User: What is the target?

Expert: It is a prophage protein from Enterobacteriaceae, or possibly one domain of it. The site is helical, with hydrophobic side chains among charged ones.

User: The binder is an antibody Fv, numbered sequentially along each chain.

Target: MHNKTTPNAAAAALTTLMHALIDIECTAELAQGEEQKDRTQFALECIRYIATRSLNDAKNILVADCENGGGYA

Starting design: VH: EVQLVESGAEVKKPGSSVKVSCKASGYTFSKHVIHWVRQAPGQGLEWMGGILPLLDELYYAQKFQGRVTITADESTSTAYMELSSLRSEDTAVYYCARALGSSLELLYVWGQGTTVTVSS VL: QSALTQPASVSGSLGQSVTISCTGTSSDVEDLEDVSWYQQHPGKAPNLMIYESIRASGVSNRFSGSKSGNTASLTISGLQAEDEADYYCSSGTESDRAVFGGGTKLTVL

Modelled complex:
């Protein structure tokens, strides 16, 4: 059972995910350039790390907001 | 091919300002942070700030807040860094560097550096 | 003074291994996040080597990155003459989006 996320927490989580999407798109473009194996490997490892990290960061923002009742002093 | 080409070397007097340009090519300019990093002779790297044009986000190192102004012109794919109230300890090589996207720790492409000398 | 502390210099002989540390040393750096390592040869721009434990494209597997608590480490095995350079770590702080360590000069003997 959740209460709703506050606008500040939702905006912060959205910003985190927007940066992650920009980073993932840009990293994928790096892999497409010359089709070299080690460039593709670097890109895939970065995309996995960025996606995992950013999802956890966004989740932690939203969980912290719910635990604090959606308001900070 | 992705390139960052910086403006030429400058010699400045104390108290003046300098504006270094960084012309980007080979990628979608707005999606990548352009960072500014300087290095005084024989010293380490020092982050100054950056700009992410897509979201109109500006970042300034606390040390340089108030003296540095970072801008970008998307129509020319050029970022600028202006440092005011120059002192002799501002003598350094000034680099622009492009992040992979919005990242601050993935400075994958670097300009050639612009030497700024501040002397009386 | 940097929020990230590195030793000023390290040295090692050809074929040996060295480790360069990077430690968060201010209240502004609680845990190291998104640590990057750069190599700089004299007169040249820095070059990205490692993002966390991920080697950048074209970087030899002799280079590895690790992190434990508030200390990140760059380890270079099988030292070669071309590894002689300055090495910088980078991470964010609460007050600045990025900060560099003071740098470590690696001498290969």

How do they meet?

Expert: The heavy chain mainly covers target Met18 to Leu30, the light chain covers target Asp38 to Arg53, and both touch target Phe42. All structures and binding effects here are computed, not measured. Each step is compared with the baseline, the best design so far.

User: Should heavy-chain Leu100→Met with light-chain Ile54→Lys and Ser57→Asp go into affinity maturation?

Expert: No; they are predicted to undermine binding. Heavy-chain Leu100 and light-chain Ile54 normally rest against target Phe42, while light-chain Ser57 hydrogen-bonds to target Asp38. The variant has no reliable pose, but lysine beside a hydrophobic ring and aspartate beside another acid are plausible liabilities.

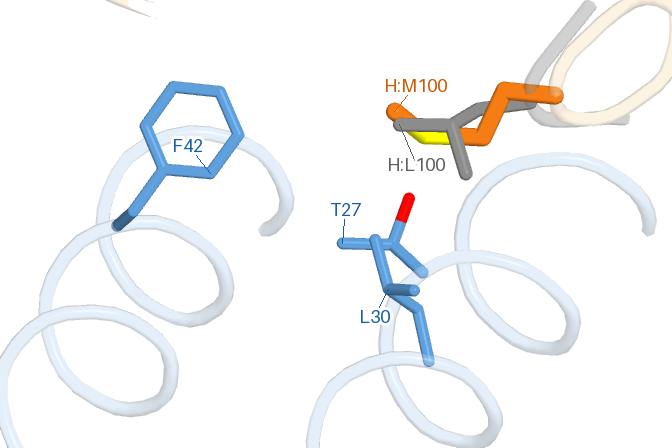
Heavy-chain Leu100→Met near target Leu30 and Phe42, with the old side chain gray, the new orange and target residues blue. In every panel, a dashed line is a polar contact in that particular model; the text goes by what most predictions agree on, which may be fewer bonds.

User: Predict the consequence of heavy-chain Lys31→His with light-chain Glu52→Tyr and Arg55→Phe.

Expert: Probably weaker engagement. Heavy-chain position 31 trades its salt bridge to target Glu25 for a hydrogen bond, and light-chain position 52 leaves target Tyr49. The pose shifts, and new packing of light-chain Phe55 against target Thr27 and Leu30 apparently cannot compensate.

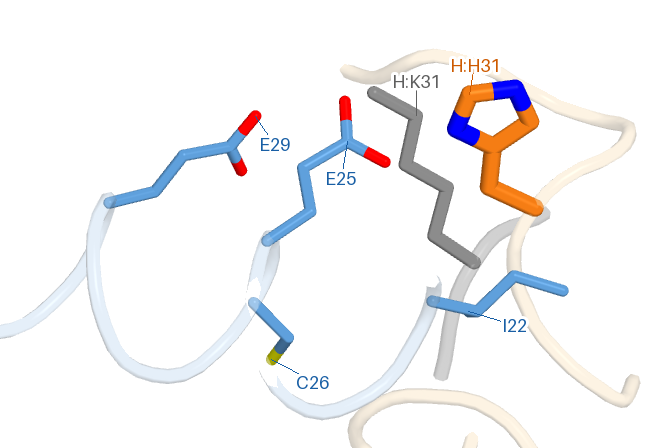
Heavy-chain Lys31→His near target Glu25.

User: Is heavy-chain Lys31→Ile alone likely to gain or lose affinity?

Expert: It is predicted to lose affinity. Its placement is uncertain, but isoleucine cannot reproduce lysine's salt bridge to target Glu25, suggesting that the positive charge matters.

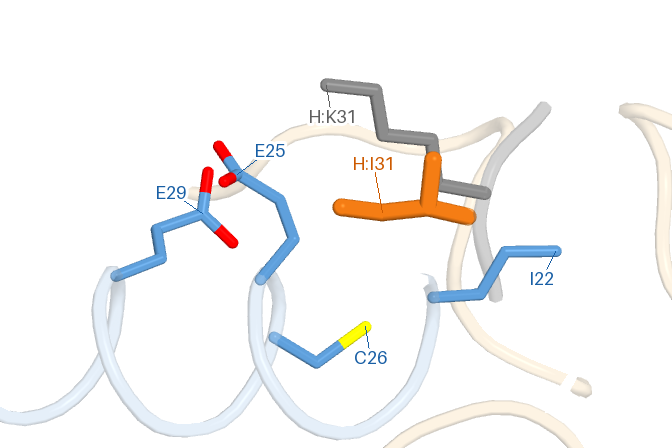
Heavy-chain Lys31→Ile near target Ile22 and Glu25.

User: Should heavy-chain Leu55→Lys and Ser103→Arg go forward?

Expert: They are optional; predicted binding is about the same, and the baseline stays. Heavy-chain position 55 gives up packing against target Met18 and Ile22. Heavy-chain Arg103 keeps the backbone bond to target Asp23 and adds packing and a hydrogen bond with target His19, perhaps offsetting that loss.

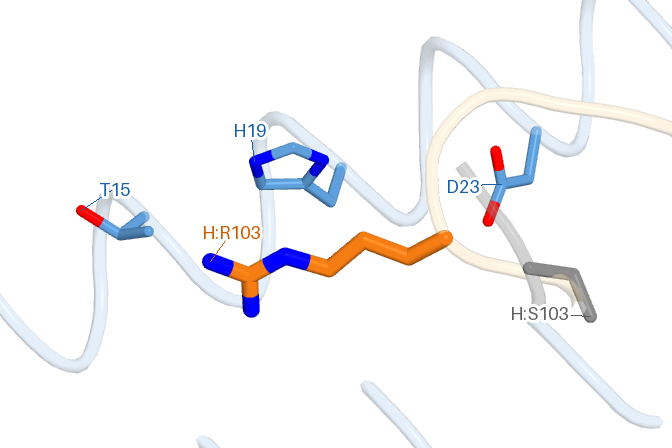
Heavy-chain Ser103→Arg near target His19 and Asp23.

User: What would light-chain Asp34→Glu do to engagement?

Expert: Little change is expected, so aspartate stays. Both acids hydrogen-bond to target Tyr49 and form a salt bridge with target Arg53. The longer glutamate also lies against both, without evident benefit.

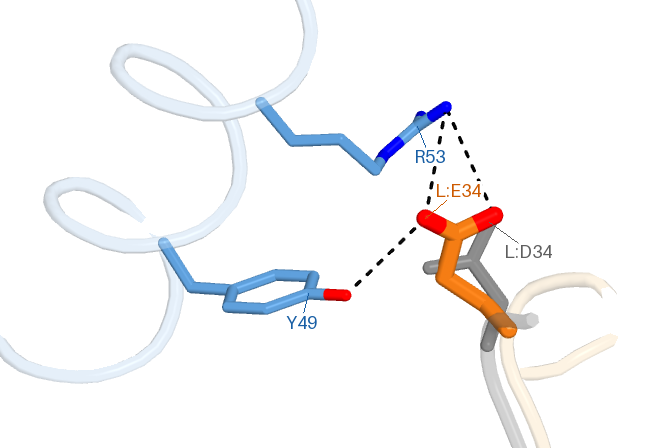
Light-chain Asp34→Glu near target Tyr49 and Arg53.

User: Assess heavy-chain Lys31→Glu with light-chain Glu52→Gly and Arg55→Lys.

Expert: A loss of affinity is predicted. No dependable structure emerges, but heavy-chain Glu31 could repel target Glu25, and light-chain Gly52 lacks the side chain that lay against target Tyr49.

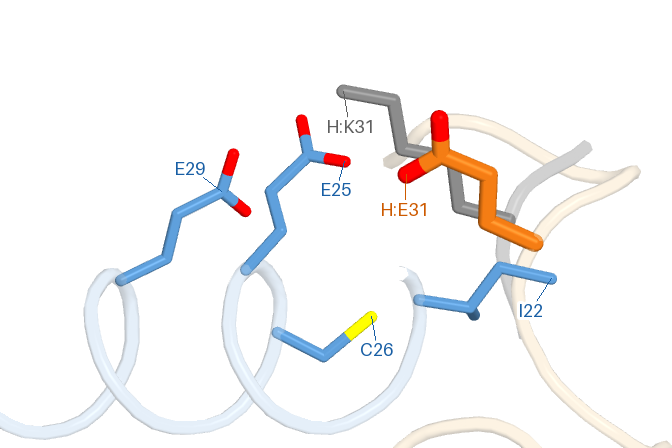
Heavy-chain Lys31→Glu near target Glu25 and Glu29.

User: Do heavy-chain Ser103→Gly and Tyr108→Arg belong in the maturation round?

Expert: No; modelled binding weakens. The serine's backbone bonds to target Asp23, and the tyrosine covers target Leu30 and Phe42. The new contacts are unresolved, but glycine may loosen the loop, and arginine may suit that hydrophobic patch poorly.

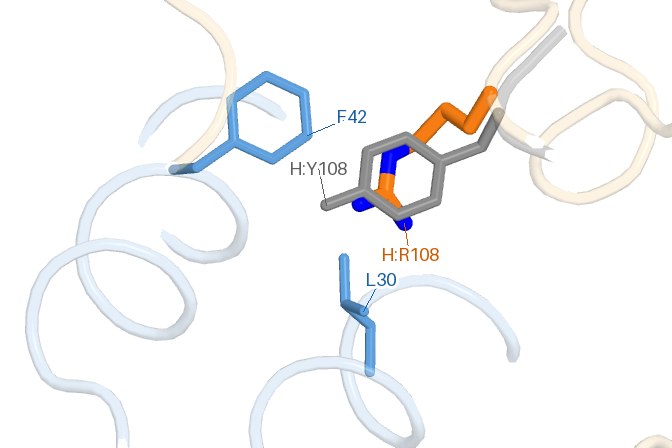
Heavy-chain Tyr108→Arg near target Leu30 and Phe42.

User: Predict the effect of heavy-chain His32→Thr, Ser102→Leu and Tyr108→Gly.

Expert: Engagement is expected to be far weaker, with no trustworthy pose. Leucine lacks the hydroxyl that bonds to target Asp23, glycine removes the ring covering target Leu30 and Phe42, and threonine may alter packing at target Cys26. Their individual costs cannot be separated.

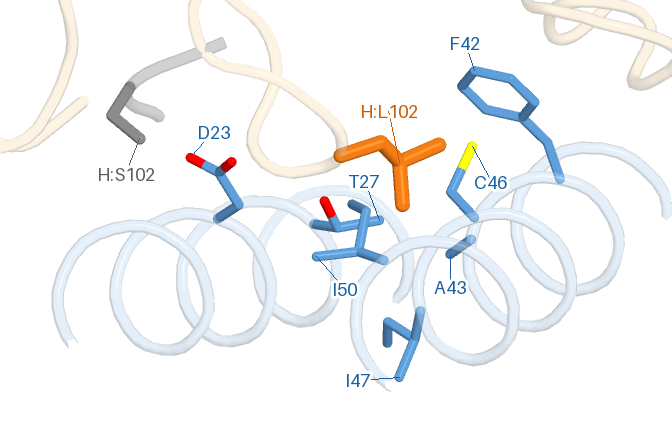
Heavy-chain Ser102→Leu, overlaid on the baseline pose, near target Asp23, Cys46 and Ile47.

User: Would light-chain Tyr51→Pro gain or lose affinity?

Expert: It is expected to lose affinity. This framework tyrosine sits against target Cys46 and Tyr49. The variant cannot be placed reliably, but proline removes the aromatic surface and may distort the backbone leading into CDR-L2.

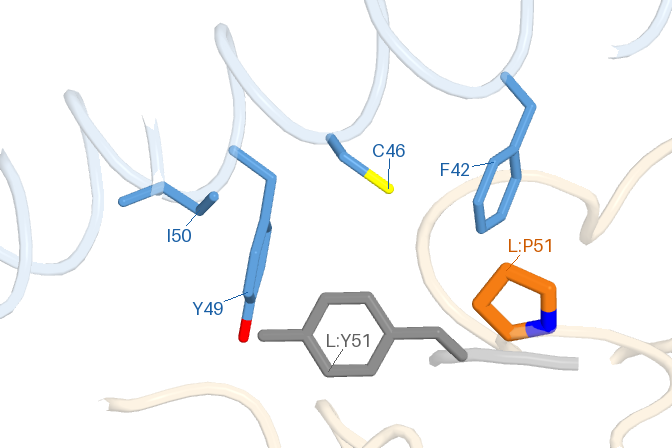
Light-chain Tyr51→Pro near target Cys46 and Tyr49.

User: Should heavy-chain Tyr59→Phe and Ser103→Pro with light-chain Glu52→Pro be adopted?

Expert: No; they are predicted to impair binding. The geometry is uncertain, but proline has no amide hydrogen, which could cost heavy-chain position 103 its backbone bond to target Asp23. Light-chain packing against target Tyr49 may also suffer.

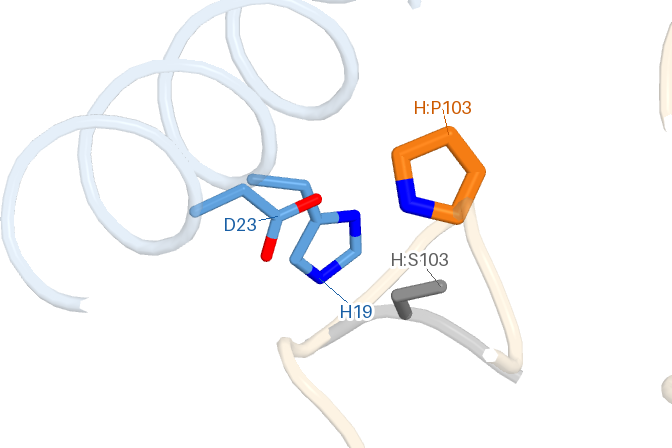
Heavy-chain Ser103→Pro, overlaid on the baseline pose, near target His19 and Asp23.

User: Predict the consequence of light-chain Ser57→Pro.

Expert: Stronger engagement is predicted, and the mutation joins the baseline. Proline gives up serine's hydrogen bond to target Asp38 but still rests against target Asp38 and Arg39, and now reaches target Phe42. Heavy-chain Tyr108 and light-chain Ala56 lose contact with that ring, so the benefit may come from a better nonpolar fit or a stiffer CDR-L2.

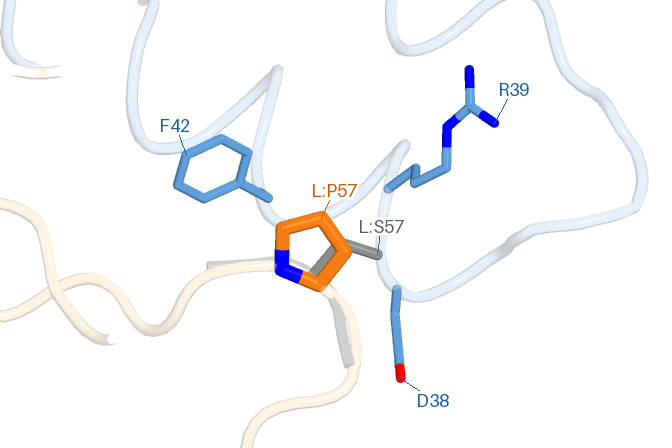
Light-chain Ser57→Pro near target Asp38, Arg39 and Phe42.

User: Assess heavy-chain His32→Tyr with light-chain Arg55→Met and Gly58→His.

Expert: Predicted affinity falls. The tyrosine keeps contact with target Cys26 and adds hydrogen bonds to its backbone and to target Glu29, while both light-chain positions remain peripheral. These contacts do not explain the decline.

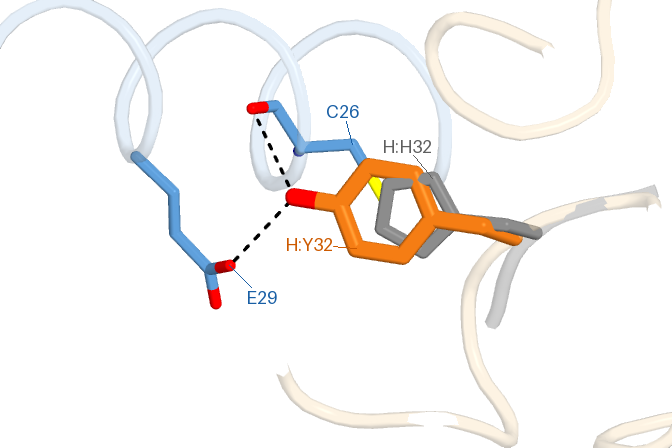
Heavy-chain His32→Tyr near target Cys26 and Glu29.

User: Should heavy-chain Lys31→Tyr and Gly101→Met enter the maturation round?

Expert: No; they are expected to weaken binding. Tyrosine lies across target Ile22, Glu25 and Cys26, and methionine packs against target Asp23, Cys46 and Ile47, where glycine offered little. Losing the salt bridge to target Glu25 and the hydrogen bond from light-chain Asp34 to target Tyr49 may outweigh that packing.

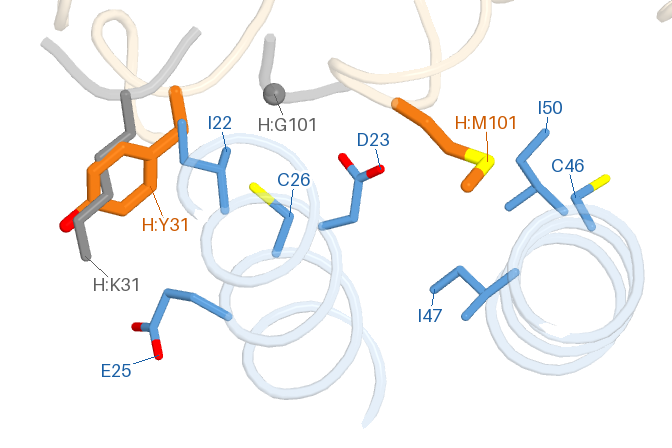
Heavy-chain Lys31→Tyr and Gly101→Met near target Asp23, Glu25 and Cys46.

User: What would heavy-chain Ser102→Thr with light-chain Glu33→Arg do to engagement?

Expert: They are predicted to strengthen it, and both enter the baseline. Threonine keeps the hydrogen bonds to target Asp23 and gains packing with target Ile22, though the bond to target His19's backbone goes. Arginine forms a salt bridge with target Asp57, whereas glutamate only grazed target Arg53. Either mutation, or both, could be responsible.

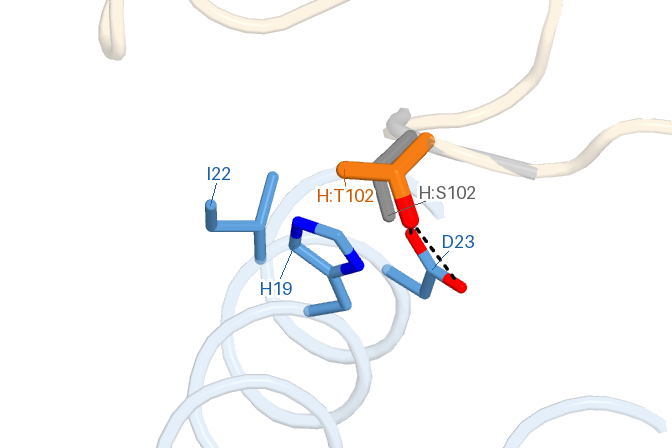
Heavy-chain Ser102→Thr near target His19, Ile22 and Asp23.

User: Is heavy-chain Leu100→Gly with light-chain Tyr51→Trp and Arg55→Trp likely to gain or lose affinity?

Expert: A loss is expected. Glycine removes leucine's packing against target Phe42, and the tryptophans seem to offer little in return. Light-chain Trp51 meets the same residues as tyrosine, and light-chain Trp55 only brushes the target.

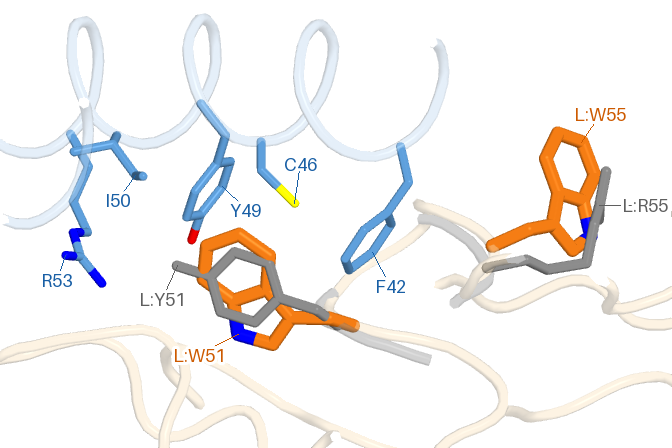
Light-chain Tyr51→Trp and Arg55→Trp near target Phe42, Cys46 and Tyr49.

User: Should light-chain Tyr51→Ile and Pro57→Tyr go forward?

Expert: No; computed binding declines. Light-chain position 51 leaves target Cys46 and Tyr49 for Phe42, which light-chain position 57 no longer reaches. Light-chain Gly58 also loses its backbone bond to target Asp38, suggesting a poorer fit around CDR-L2.

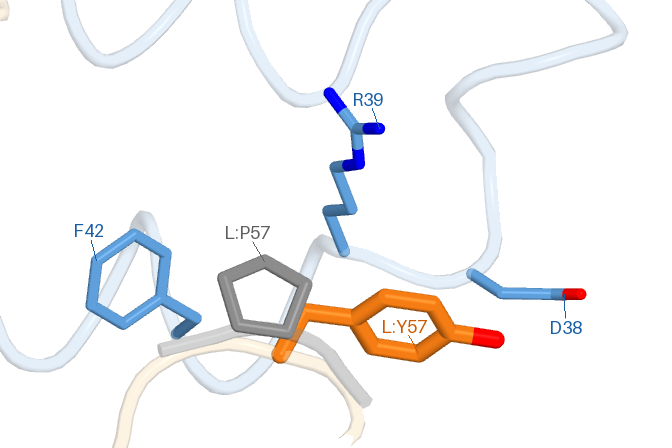
Light-chain Pro57→Tyr near target Asp38, Arg39 and Phe42.

User: Predict the effect of heavy-chain His32→Asn, Ile34→Met and Glu105→Thr.

Expert: Engagement is expected to strengthen, and all three join the baseline. Asparagine touches target Cys26 as histidine did, while the other two positions make no stable contact before or after. The benefit may be indirect, since heavy-chain Thr28 gains a hydrogen bond to target Glu29 and heavy-chain Tyr108 returns to target Phe42.

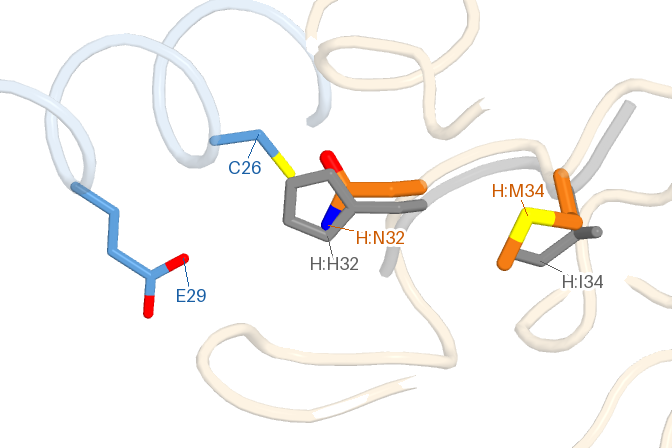
Heavy-chain His32→Asn and Ile34→Met, shown with target Cys26 and Glu29.

User: Which design is best overall?

Expert: This last baseline, which is predicted to bind far better than the start and has a confidently modelled interface. It carries heavy-chain His32→Asn, Ile34→Met, Ser102→Thr and Glu105→Thr, plus light-chain Glu33→Arg and Ser57→Pro.

Final design: VH: EVQLVESGAEVKKPGSSVKVSCKASGYTFSKNVMHWVRQAPGQGLEWMGGILPLLDELYYAQKFQGRVTITADESTSTAYMELSSLRSEDTAVYYCARALGTSLTLLYVWGQGTTVTVSS VL: QSALTQPASVSGSLGQSVTISCTGTSSDVEDLRDVSWYQQHPGKAPNLMIYESIRAPGVSNRFSGSKSGNTASLTISGLQAEDEADYYCSSGTESDRAVFGGGTKLTVL

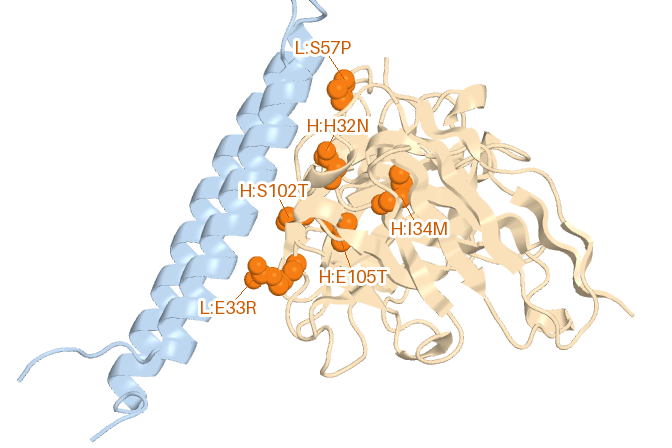
The final complex, with the target pale blue, the binder pale orange and mutated side chains as orange spheres.

User: What does this target want from a binder?

Expert: The predictions favor complementary charges: heavy-chain Lys31 for target Glu25, either acid at light-chain position 34 for target Arg53, and possibly light-chain Arg33 for target Asp57. Target Asp23 appears to suit a small hydroxyl side chain at heavy-chain position 102.

They also favor nonpolar cover for target Phe42, from heavy-chain Leu100 and Tyr108 and light-chain Ile54 and Pro57, with aromatic light-chain Tyr51 against target Cys46 and Tyr49.

They argue against replacing heavy-chain Lys31 or light-chain Tyr51. Charges or glycine in that nonpolar cover also look unfavorable, though that evidence comes from combined mutations. Extra contacts from bulkier side chains do not by themselves mean better predicted binding.